The starting design, an 84-residue minibinder, lies against a mostly helical face of its target, a phage gp6-like head-tail connector protein.

Target sequence: MKASELKAADLAGYLRIEPDDLDKTETVMLEAFLNAARNYAQNYTGQTIERLDPHEDVAIAVLCLAGDLYTNRDMYTQLKGTGNSVQNQTVRSILNMYCVNFVPGESELLGEEEG

Starting binder sequence: SLKRYLKKIRLSDEDKKEIKEKIEKVKKDGYSKEEVKELLKLVIKLIERNGYSVGFWEILLDYVENNDDKEAFKDVVEVVEELL

The binder's fourth helix supplies much of the interface, laying Phe56, Ile59 and Tyr63 along the target's surface from Val28 to Ala36. The tip of the first helix, the loop before the fourth, and the fifth helix add contacts around it. All structures and binding outcomes here are computed, and none is measured.

Each trial makes substitutions in the parent, the best binder so far. The residues they are said to touch belong to the target.

## Trial 1

Binder Ile59 packs against target Ala32, Phe33, Ala36 and Tyr76, and Tyr63 against Val28, Glu31, Ala32 and Asn35. What happens with Ile59 to Met and Tyr63 to Ile?

Prediction: The variant scores far below the parent and cannot be placed reliably on the target. Reshaping two central side chains at once probably spoils the fit.

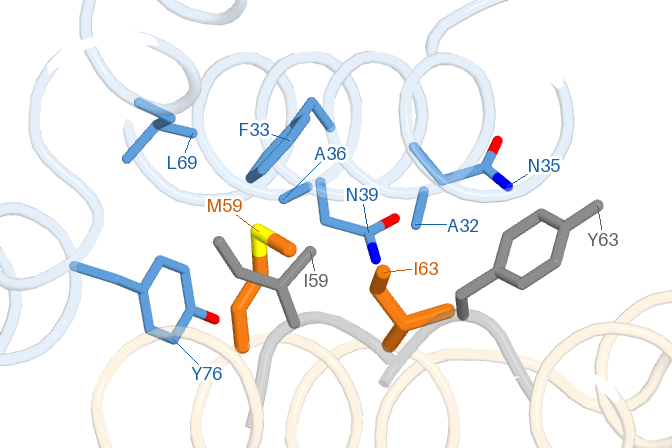
Ile59 to Met and Tyr63 to Ile near target Ala32, Phe33, Asn35 and Tyr76, with old side chains gray, new ones orange and target residues blue. Each close-up shows one of several predicted models, with close polar atoms joined by dashes; a bond that most other predictions lack is treated as absent in the text.

## Trial 2

Glu58, on the fourth helix, rests on target Tyr76 and hydrogen-bonds to Thr77. Asp75, on the fifth, forms a salt bridge with Lys24 and touches Val28. How do Glu58 to Met and Asp75 to Ala fare?

Prediction: The pair is computed to be unfavorable. Met58 finds no lasting partner, while Ala75 still touches Lys24 and Val28. Binder Glu78 takes over the salt bridge, but this apparently does not offset the lost polar contacts.

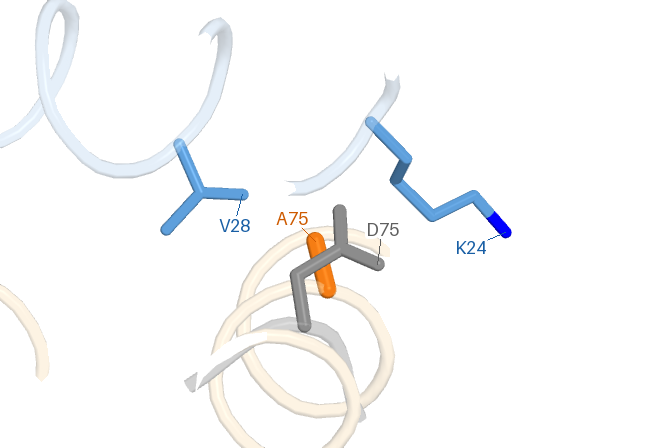
Asp75 to Ala beside target Lys24 and Val28.

## Trial 3

Phe56 lies against target Met29 and Arg73, near Ile59 on its hydrophobic patch. What follows from Phe56 to Glu and Ile59 to Leu?

Prediction: Predicted binding is essentially unchanged, and the parent stays. Glu56 keeps both neighbors and adds a salt bridge to Arg73. Leu59 holds Phe33 and Tyr76 but loses Ala32 and Ala36, so gains and losses may cancel.

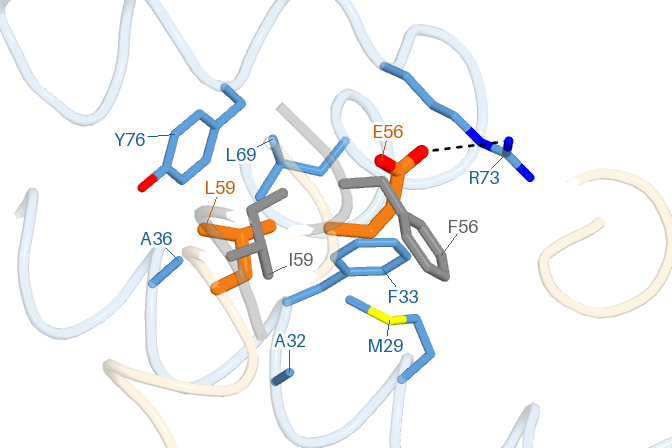
Ile59 to Leu and Phe56 to Glu among target Met29, Phe33, Arg73 and Tyr76.

## Trial 4

Lys3 pairs with target Asp23, Val54 grazes Thr77, Asp62 bonds to Tyr76 and Lys80, and Asp75 pairs with Lys24. What is the effect of Lys3 to His, Val54 to Asp, Asp62 to Ile and Asp75 to Trp?

Prediction: The set is computed to be strongly unfavorable, with no dependable binding pose. Removing charged partners around the rim is a plausible cause, though no single substitution can be blamed.

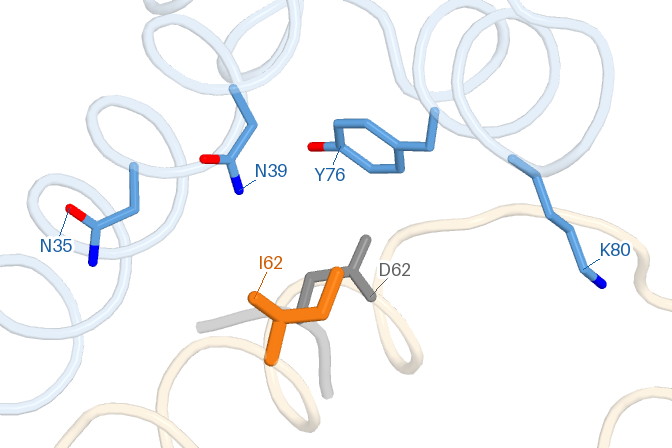
Asp62 to Ile near target Asn35, Asn39, Tyr76 and Lys80.

## Trial 5

Tyr63 covers target Val28, Glu31, Ala32 and Asn35, and Asn66, a turn further along, hydrogen-bonds to Asn35 and Asn39. How does the design respond to Tyr63 to Phe and Asn66 to Gln?

Prediction: It scores above the parent, and both substitutions are carried forward. Phe63 keeps the same packing without the hydroxyl, and Gln66 keeps both hydrogen-bond partners. A more hydrophobic ring or a longer amide may fit better, but the contacts do not explain the gain.

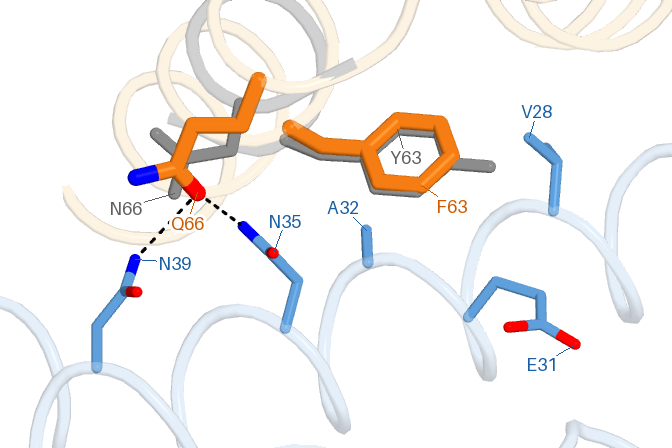
Tyr63 to Phe and Asn66 to Gln beside target Val28, Ala32, Asn35 and Asn39.

## Trial 6

Val54, at the start of the fourth helix, has no regular partner, while Ile59 touches target Ala32, Phe33, Ala36, Leu69 and Tyr76. What do Val54 to Tyr and Ile59 to Ala do?

Prediction: Predicted binding is sharply reduced. Tyr54 reaches Thr77, but Ala59 retains only Phe33 and Tyr76. A methyl group probably leaves this hydrophobic hollow underfilled.

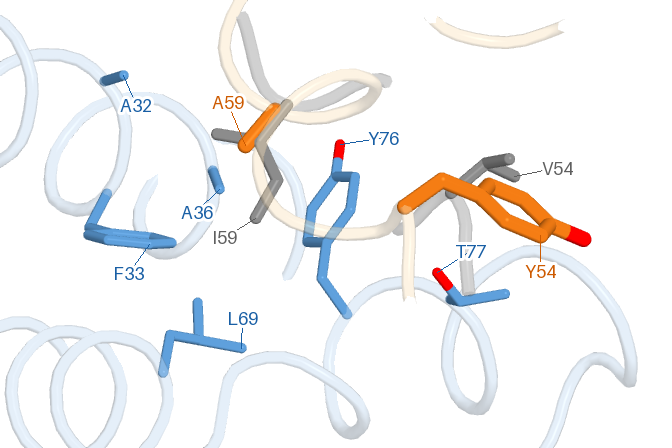
Ile59 to Ala and Val54 to Tyr near target Ala32, Phe33, Tyr76 and Thr77.

## Trial 7

Gln66 hydrogen-bonds to target Asn35 and Asn39, and Ala72, on the fifth helix, just brushes Val28. Where do Gln66 to Leu and Ala72 to Leu leave the design?

Prediction: The variant scores below the parent. Neither leucine makes more than glancing contact. The likely cost is at position 66, where a hydrocarbon cannot hydrogen-bond to the two asparagines.

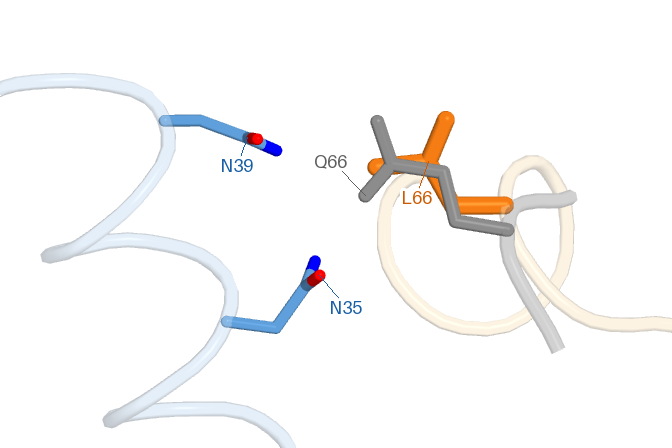
Gln66 to Leu facing target Asn35 and Asn39.

## Trial 8

Leu2, at the tip of the first helix, touches target Glu26 and Met29, and Ala72 sits at the fringe of Val28. What comes of Leu2 to Met and Ala72 to Lys?

Prediction: The pair is predicted to be beneficial and joins the parent. Met2 lies among Met29, Phe33, Tyr70 and Arg73, and Lys72 forms a salt bridge with Glu31. Either the flexible hydrophobic chain or the new charge pair could account for the gain.

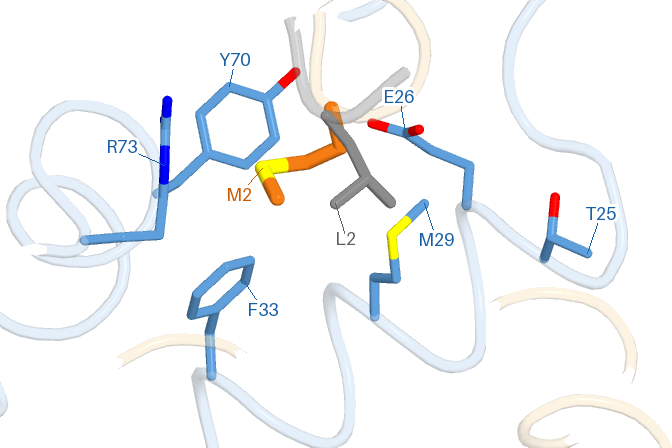
Leu2 to Met among target Met29, Phe33, Tyr70 and Arg73.

## Trial 9

Met2 sits among target Met29, Phe33, Tyr70 and Arg73, while Val79, on the fifth helix, packs against Thr25 and Met29. How do Met2 to Tyr and Val79 to Ser compare?

Prediction: They are predicted to be neutral and are not kept. Tyr2 gives up Arg73 but gains a backbone-to-backbone hydrogen bond with Tyr70, and Ser79 retains only Met29. The site around position 2 seems able to accept a ring.

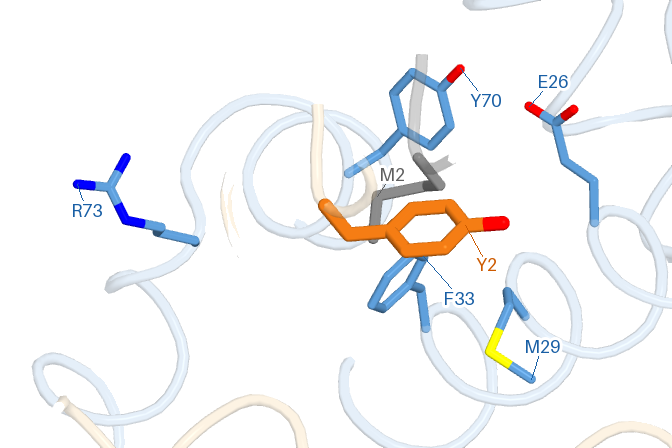
Met2 to Tyr among target Met29, Phe33, Tyr70 and Arg73.

## Trial 10

Ile59 fills the hollow by target Phe33, Asp62 hydrogen-bonds to Tyr76, Gln66 bonds to Asn35 and Asn39, and Glu78 skims Thr25. What results from Ile59 to Gly, Asp62 to Ser, Gln66 to Tyr and Glu78 to Asp?

Prediction: Predicted binding is reduced, and the binder shifts. Gly59 and Ser62 now meet Asn35, Tyr66 loses steady contact, and Asp78 stays marginal. Without its hydrophobic anchor and nearby hydrogen bonds, the fourth helix probably slips.

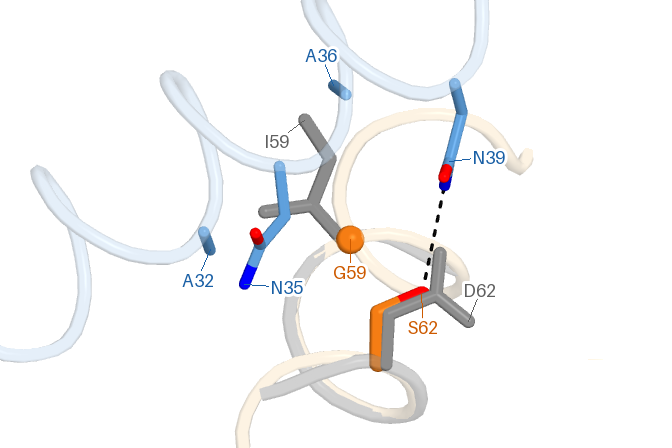
Ile59 to Gly and Asp62 to Ser near target Ala32, Asn35, Ala36 and Asn39, with the parent overlaid on the variant's pose.

## Trial 11

Tyr5 leans on target Arg73, Leu60 grazes Ala32, Asp62 bonds to Tyr76, and Asp75 lies against Lys24 and Val28. What about Tyr5 to His, Leu60 to Met, Asp62 to Trp and Asp75 to His?

Prediction: The combination is predicted to be deleterious, and the pose moves. His5 adds Tyr76, Met60 settles on Ala32, His75 keeps its neighbors, and Trp62 lands on Ala36 and Asn39. The added packing may not repay the loss of two acidic groups near target lysines.

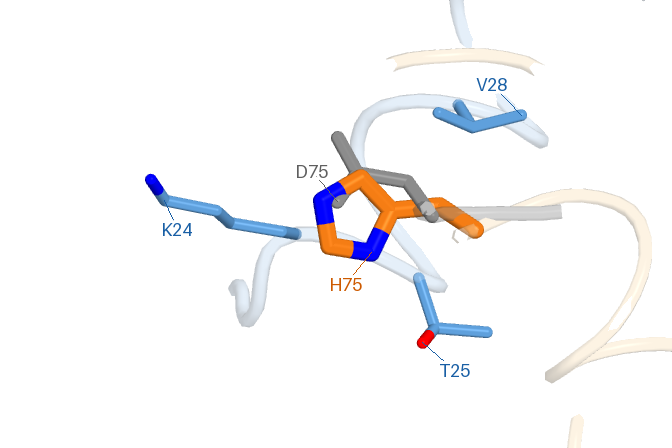
Asp75 to His beside target Lys24, Thr25 and Val28.

## Trial 12

Lys25 and Ile47, on the binder's second and third helices, have no steady partners. Ser53, in a loop, hydrogen-bonds to target Asp74, and Glu58 touches Tyr76 and pairs with Lys80. What do Lys25 to Glu, Ile47 to Val, Ser53 to Pro and Glu58 to Met bring?

Prediction: The variant scores about level with the parent, which is retained. Pro53 loses the hydrogen bond, Met58 stays on Tyr76, and binder Asp62 picks up Lys80. That handover may make the charge at position 58 dispensable.

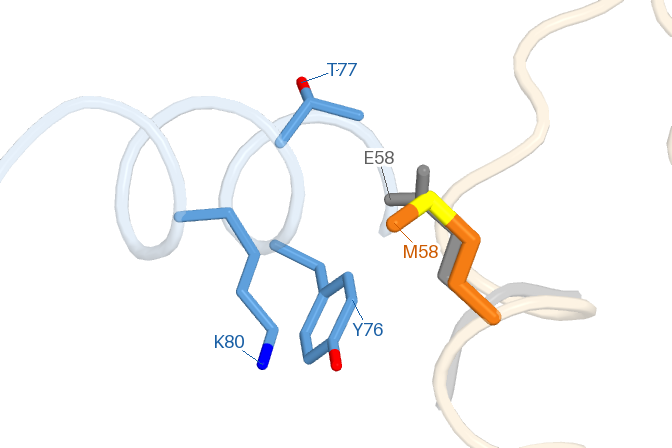
Glu58 to Met near target Tyr76, Thr77 and Lys80.

## Trial 13

Lys3 pairs with target Asp23 and hydrogen-bonds to Thr25, while Glu58 reaches Tyr76 and Lys80. How do Lys3 to Thr and Glu58 to Asp fare?

Prediction: They are computed to be unfavorable. Both new residues lose steady contact, and the binder moves. Asp58 keeps the charge, so the shorter reach of one or both side chains is a likely explanation.

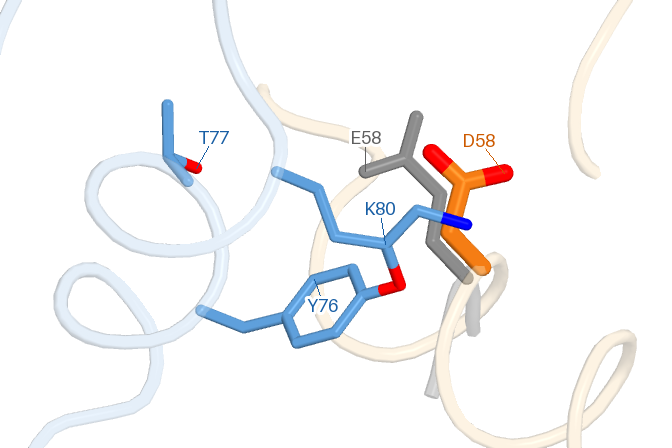
Glu58 to Asp near target Tyr76, Thr77 and Lys80.

## Trial 14

Leu6, on the first helix, lightly touches target Met29, and Phe63 spans Val28, Glu31, Ala32 and Asn35. What happens with Leu6 to Met and Phe63 to Leu?

Prediction: The variant scores far below the parent. Met6 has no regular partner, Leu63 keeps only Ala32 and Asn35, and binder Met2, Ser53 and Glu58 also lose contacts. The drop may reflect this wider loosening and cannot be assigned to Leu63 alone.

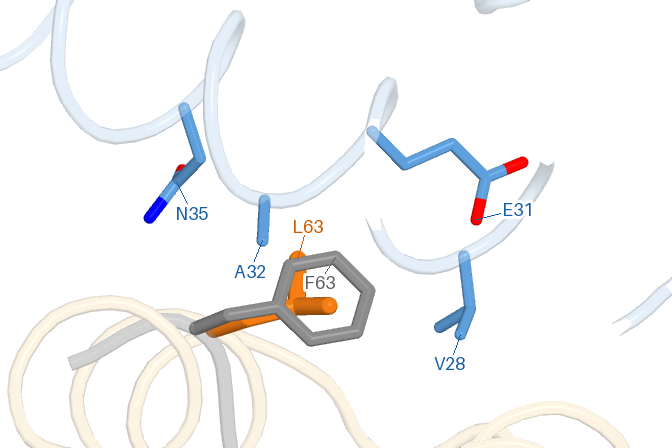
Phe63 to Leu beside target Val28, Glu31, Ala32 and Asn35.

## Trial 15

Phe56 packs against target Met29, Phe33 and Arg73, and Glu58 meets Tyr76 and Lys80. Binder Lys20 and Glu81 make no steady contact. What follows from Lys20 to Arg, Phe56 to Leu, Glu58 to Met and Glu81 to Lys?

Prediction: Predicted binding is improved, and all four are carried forward. Leu56 keeps Met29 and Phe33, Met58 lies across Tyr76 and Thr77, and binder Asp62 pairs with Lys80. Arg20 and Lys81 stay out of contact. Better hydrophobic fit is plausible, but Met58 also appears in trials 2 and 12 without a gain, so context seems to matter.

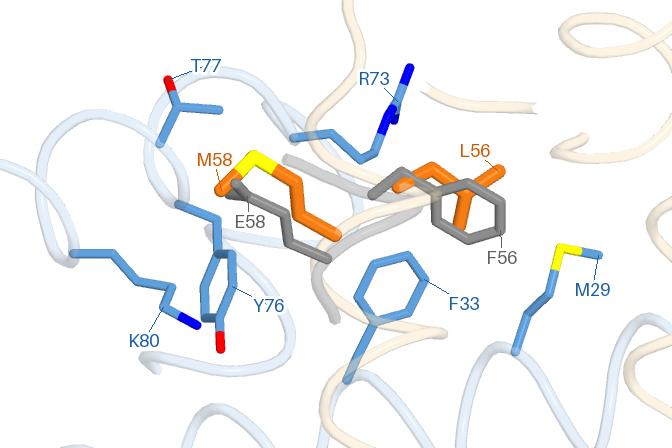
Phe56 to Leu and Glu58 to Met near target Met29, Phe33, Tyr76 and Thr77.

## Trial 16

Ser53 hydrogen-bonds to target Asp74, and Asp75 rests against Lys24 and Val28. What is the effect of Ser53 to Pro and Asp75 to Ala?

Prediction: The pair is predicted to be deleterious. Pro53 touches Asp74 without the bond, Ala75 keeps its neighbors, and binder Met58 leaves Thr77. Since Pro53 is tolerated in trial 12, suspicion falls on the lost negative charge near Lys24, even though this parent shows no salt bridge there.

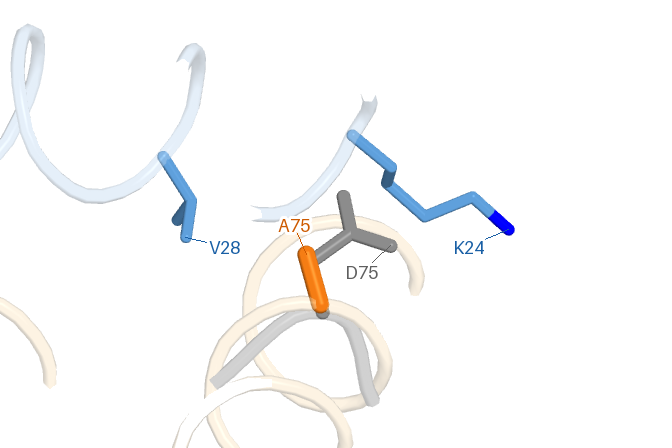
Asp75 to Ala beside target Lys24 and Val28.

## Trial 17

Binder Ile9 and Lys37 lack steady contacts, Ser53 bonds to target Asp74, and Phe63 covers Val28, Glu31, Ala32 and Asn35. How does the design respond to Ile9 to Met, Lys37 to Ile, Ser53 to Gly and Phe63 to Leu?

Prediction: Predicted binding is about the same, so the parent stands. Leu63 again keeps only Ala32 and Asn35. Gly53 nearly loses Asp74, but the backbone of binder Gly55 bonds to it instead. Set beside trial 14, this suggests that the need for a ring at position 63 depends on the rest of the binder.

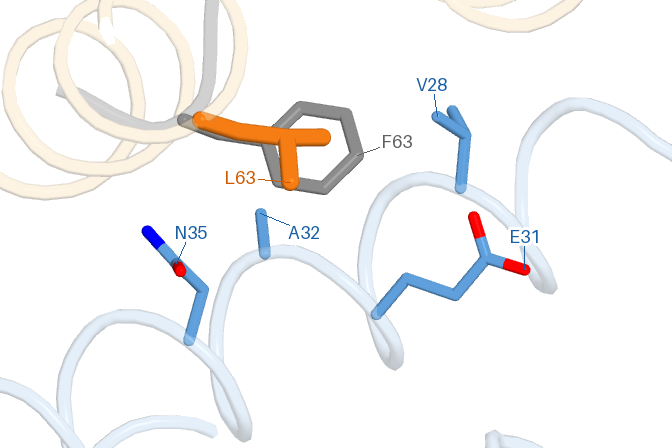
Phe63 to Leu near target Val28, Glu31, Ala32 and Asn35.

## Trial 18

Met2 nestles against target Glu26, Met29, Phe33, Tyr70 and Arg73, and Ser53 bonds to Asp74. Gly55 skims Arg73, Tyr76 and Thr77, and Asp62 holds Tyr76 and Lys80. What comes of Met2 to Phe, Ser53 to Tyr, Gly55 to Val and Asp62 to Phe?

Prediction: The set is computed to be highly unfavorable and yields no trustworthy pose. Tyrosine is tolerated at position 2 in trial 9, so crowding at 53 and 55 or the loss of Asp62 seems the likelier cause.

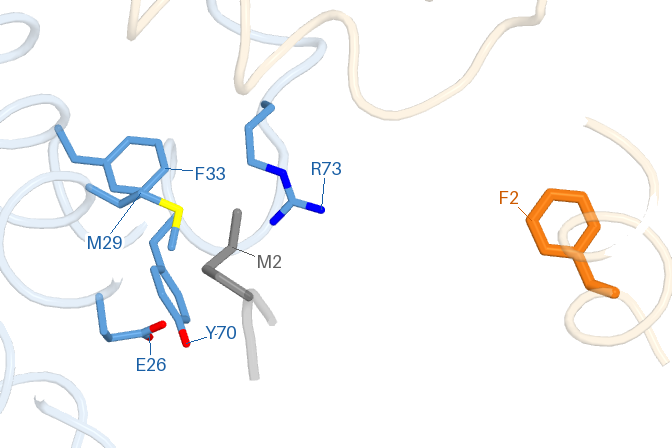
Met2 to Phe near target Met29, Phe33, Tyr70 and Arg73, with the variant overlaid on the parent's pose.

## The final design

The best design is that of trial 15, which also carries the substitutions of trials 5 and 8. It scores far above the start, and its interface is predicted with confidence.

Final binder sequence: SMKRYLKKIRLSDEDKKEIREKIEKVKKDGYSKEEVKELLKLVIKLIERNGYSVGLWMILLDFVEQNDDKEKFKDVVEVVKELL

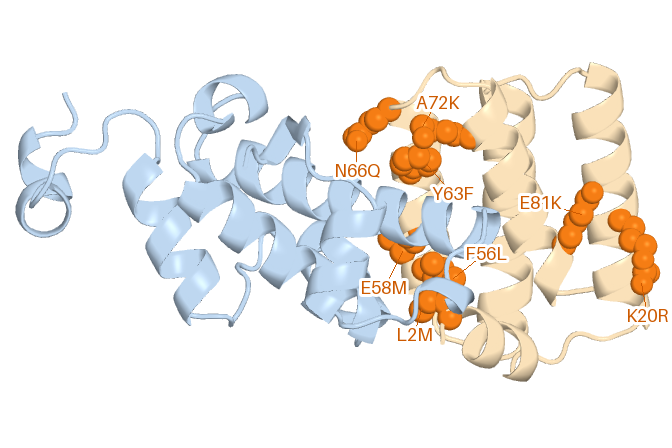
The final complex, with the target pale blue, the binder pale orange and the side chains that differ from the start as orange spheres.

No substitution is tested alone, so the preferences at individual positions are inferences. At the center, the predictions favor hydrophobic side chains: Ile59 against target Ala32, Phe33, Ala36 and Tyr76, Met2 and Leu56 around Met29 and Phe33, Met58 on Tyr76 and Thr77, and Phe63 over Val28 and Ala32. Leucine at 59 or 63, tyrosine at 2 and glutamate at 56 are each tolerated in some combination.

Around that core, they favor polar side chains matched to the target: Gln66 for Asn35 and Asn39, Asp62 for Tyr76 and Lys80, Lys72 for Glu31, Lys3 for Asp23, and Asp75 near Lys24. The hydrogen bond from Ser53 to target Asp74 appears more negotiable.

The predictions argue against shrinking binder position 59 to alanine or glycine, replacing the amide at 66 with leucine or tyrosine, shortening positions 3 and 58 together, and giving up the aspartate at 62 or 75.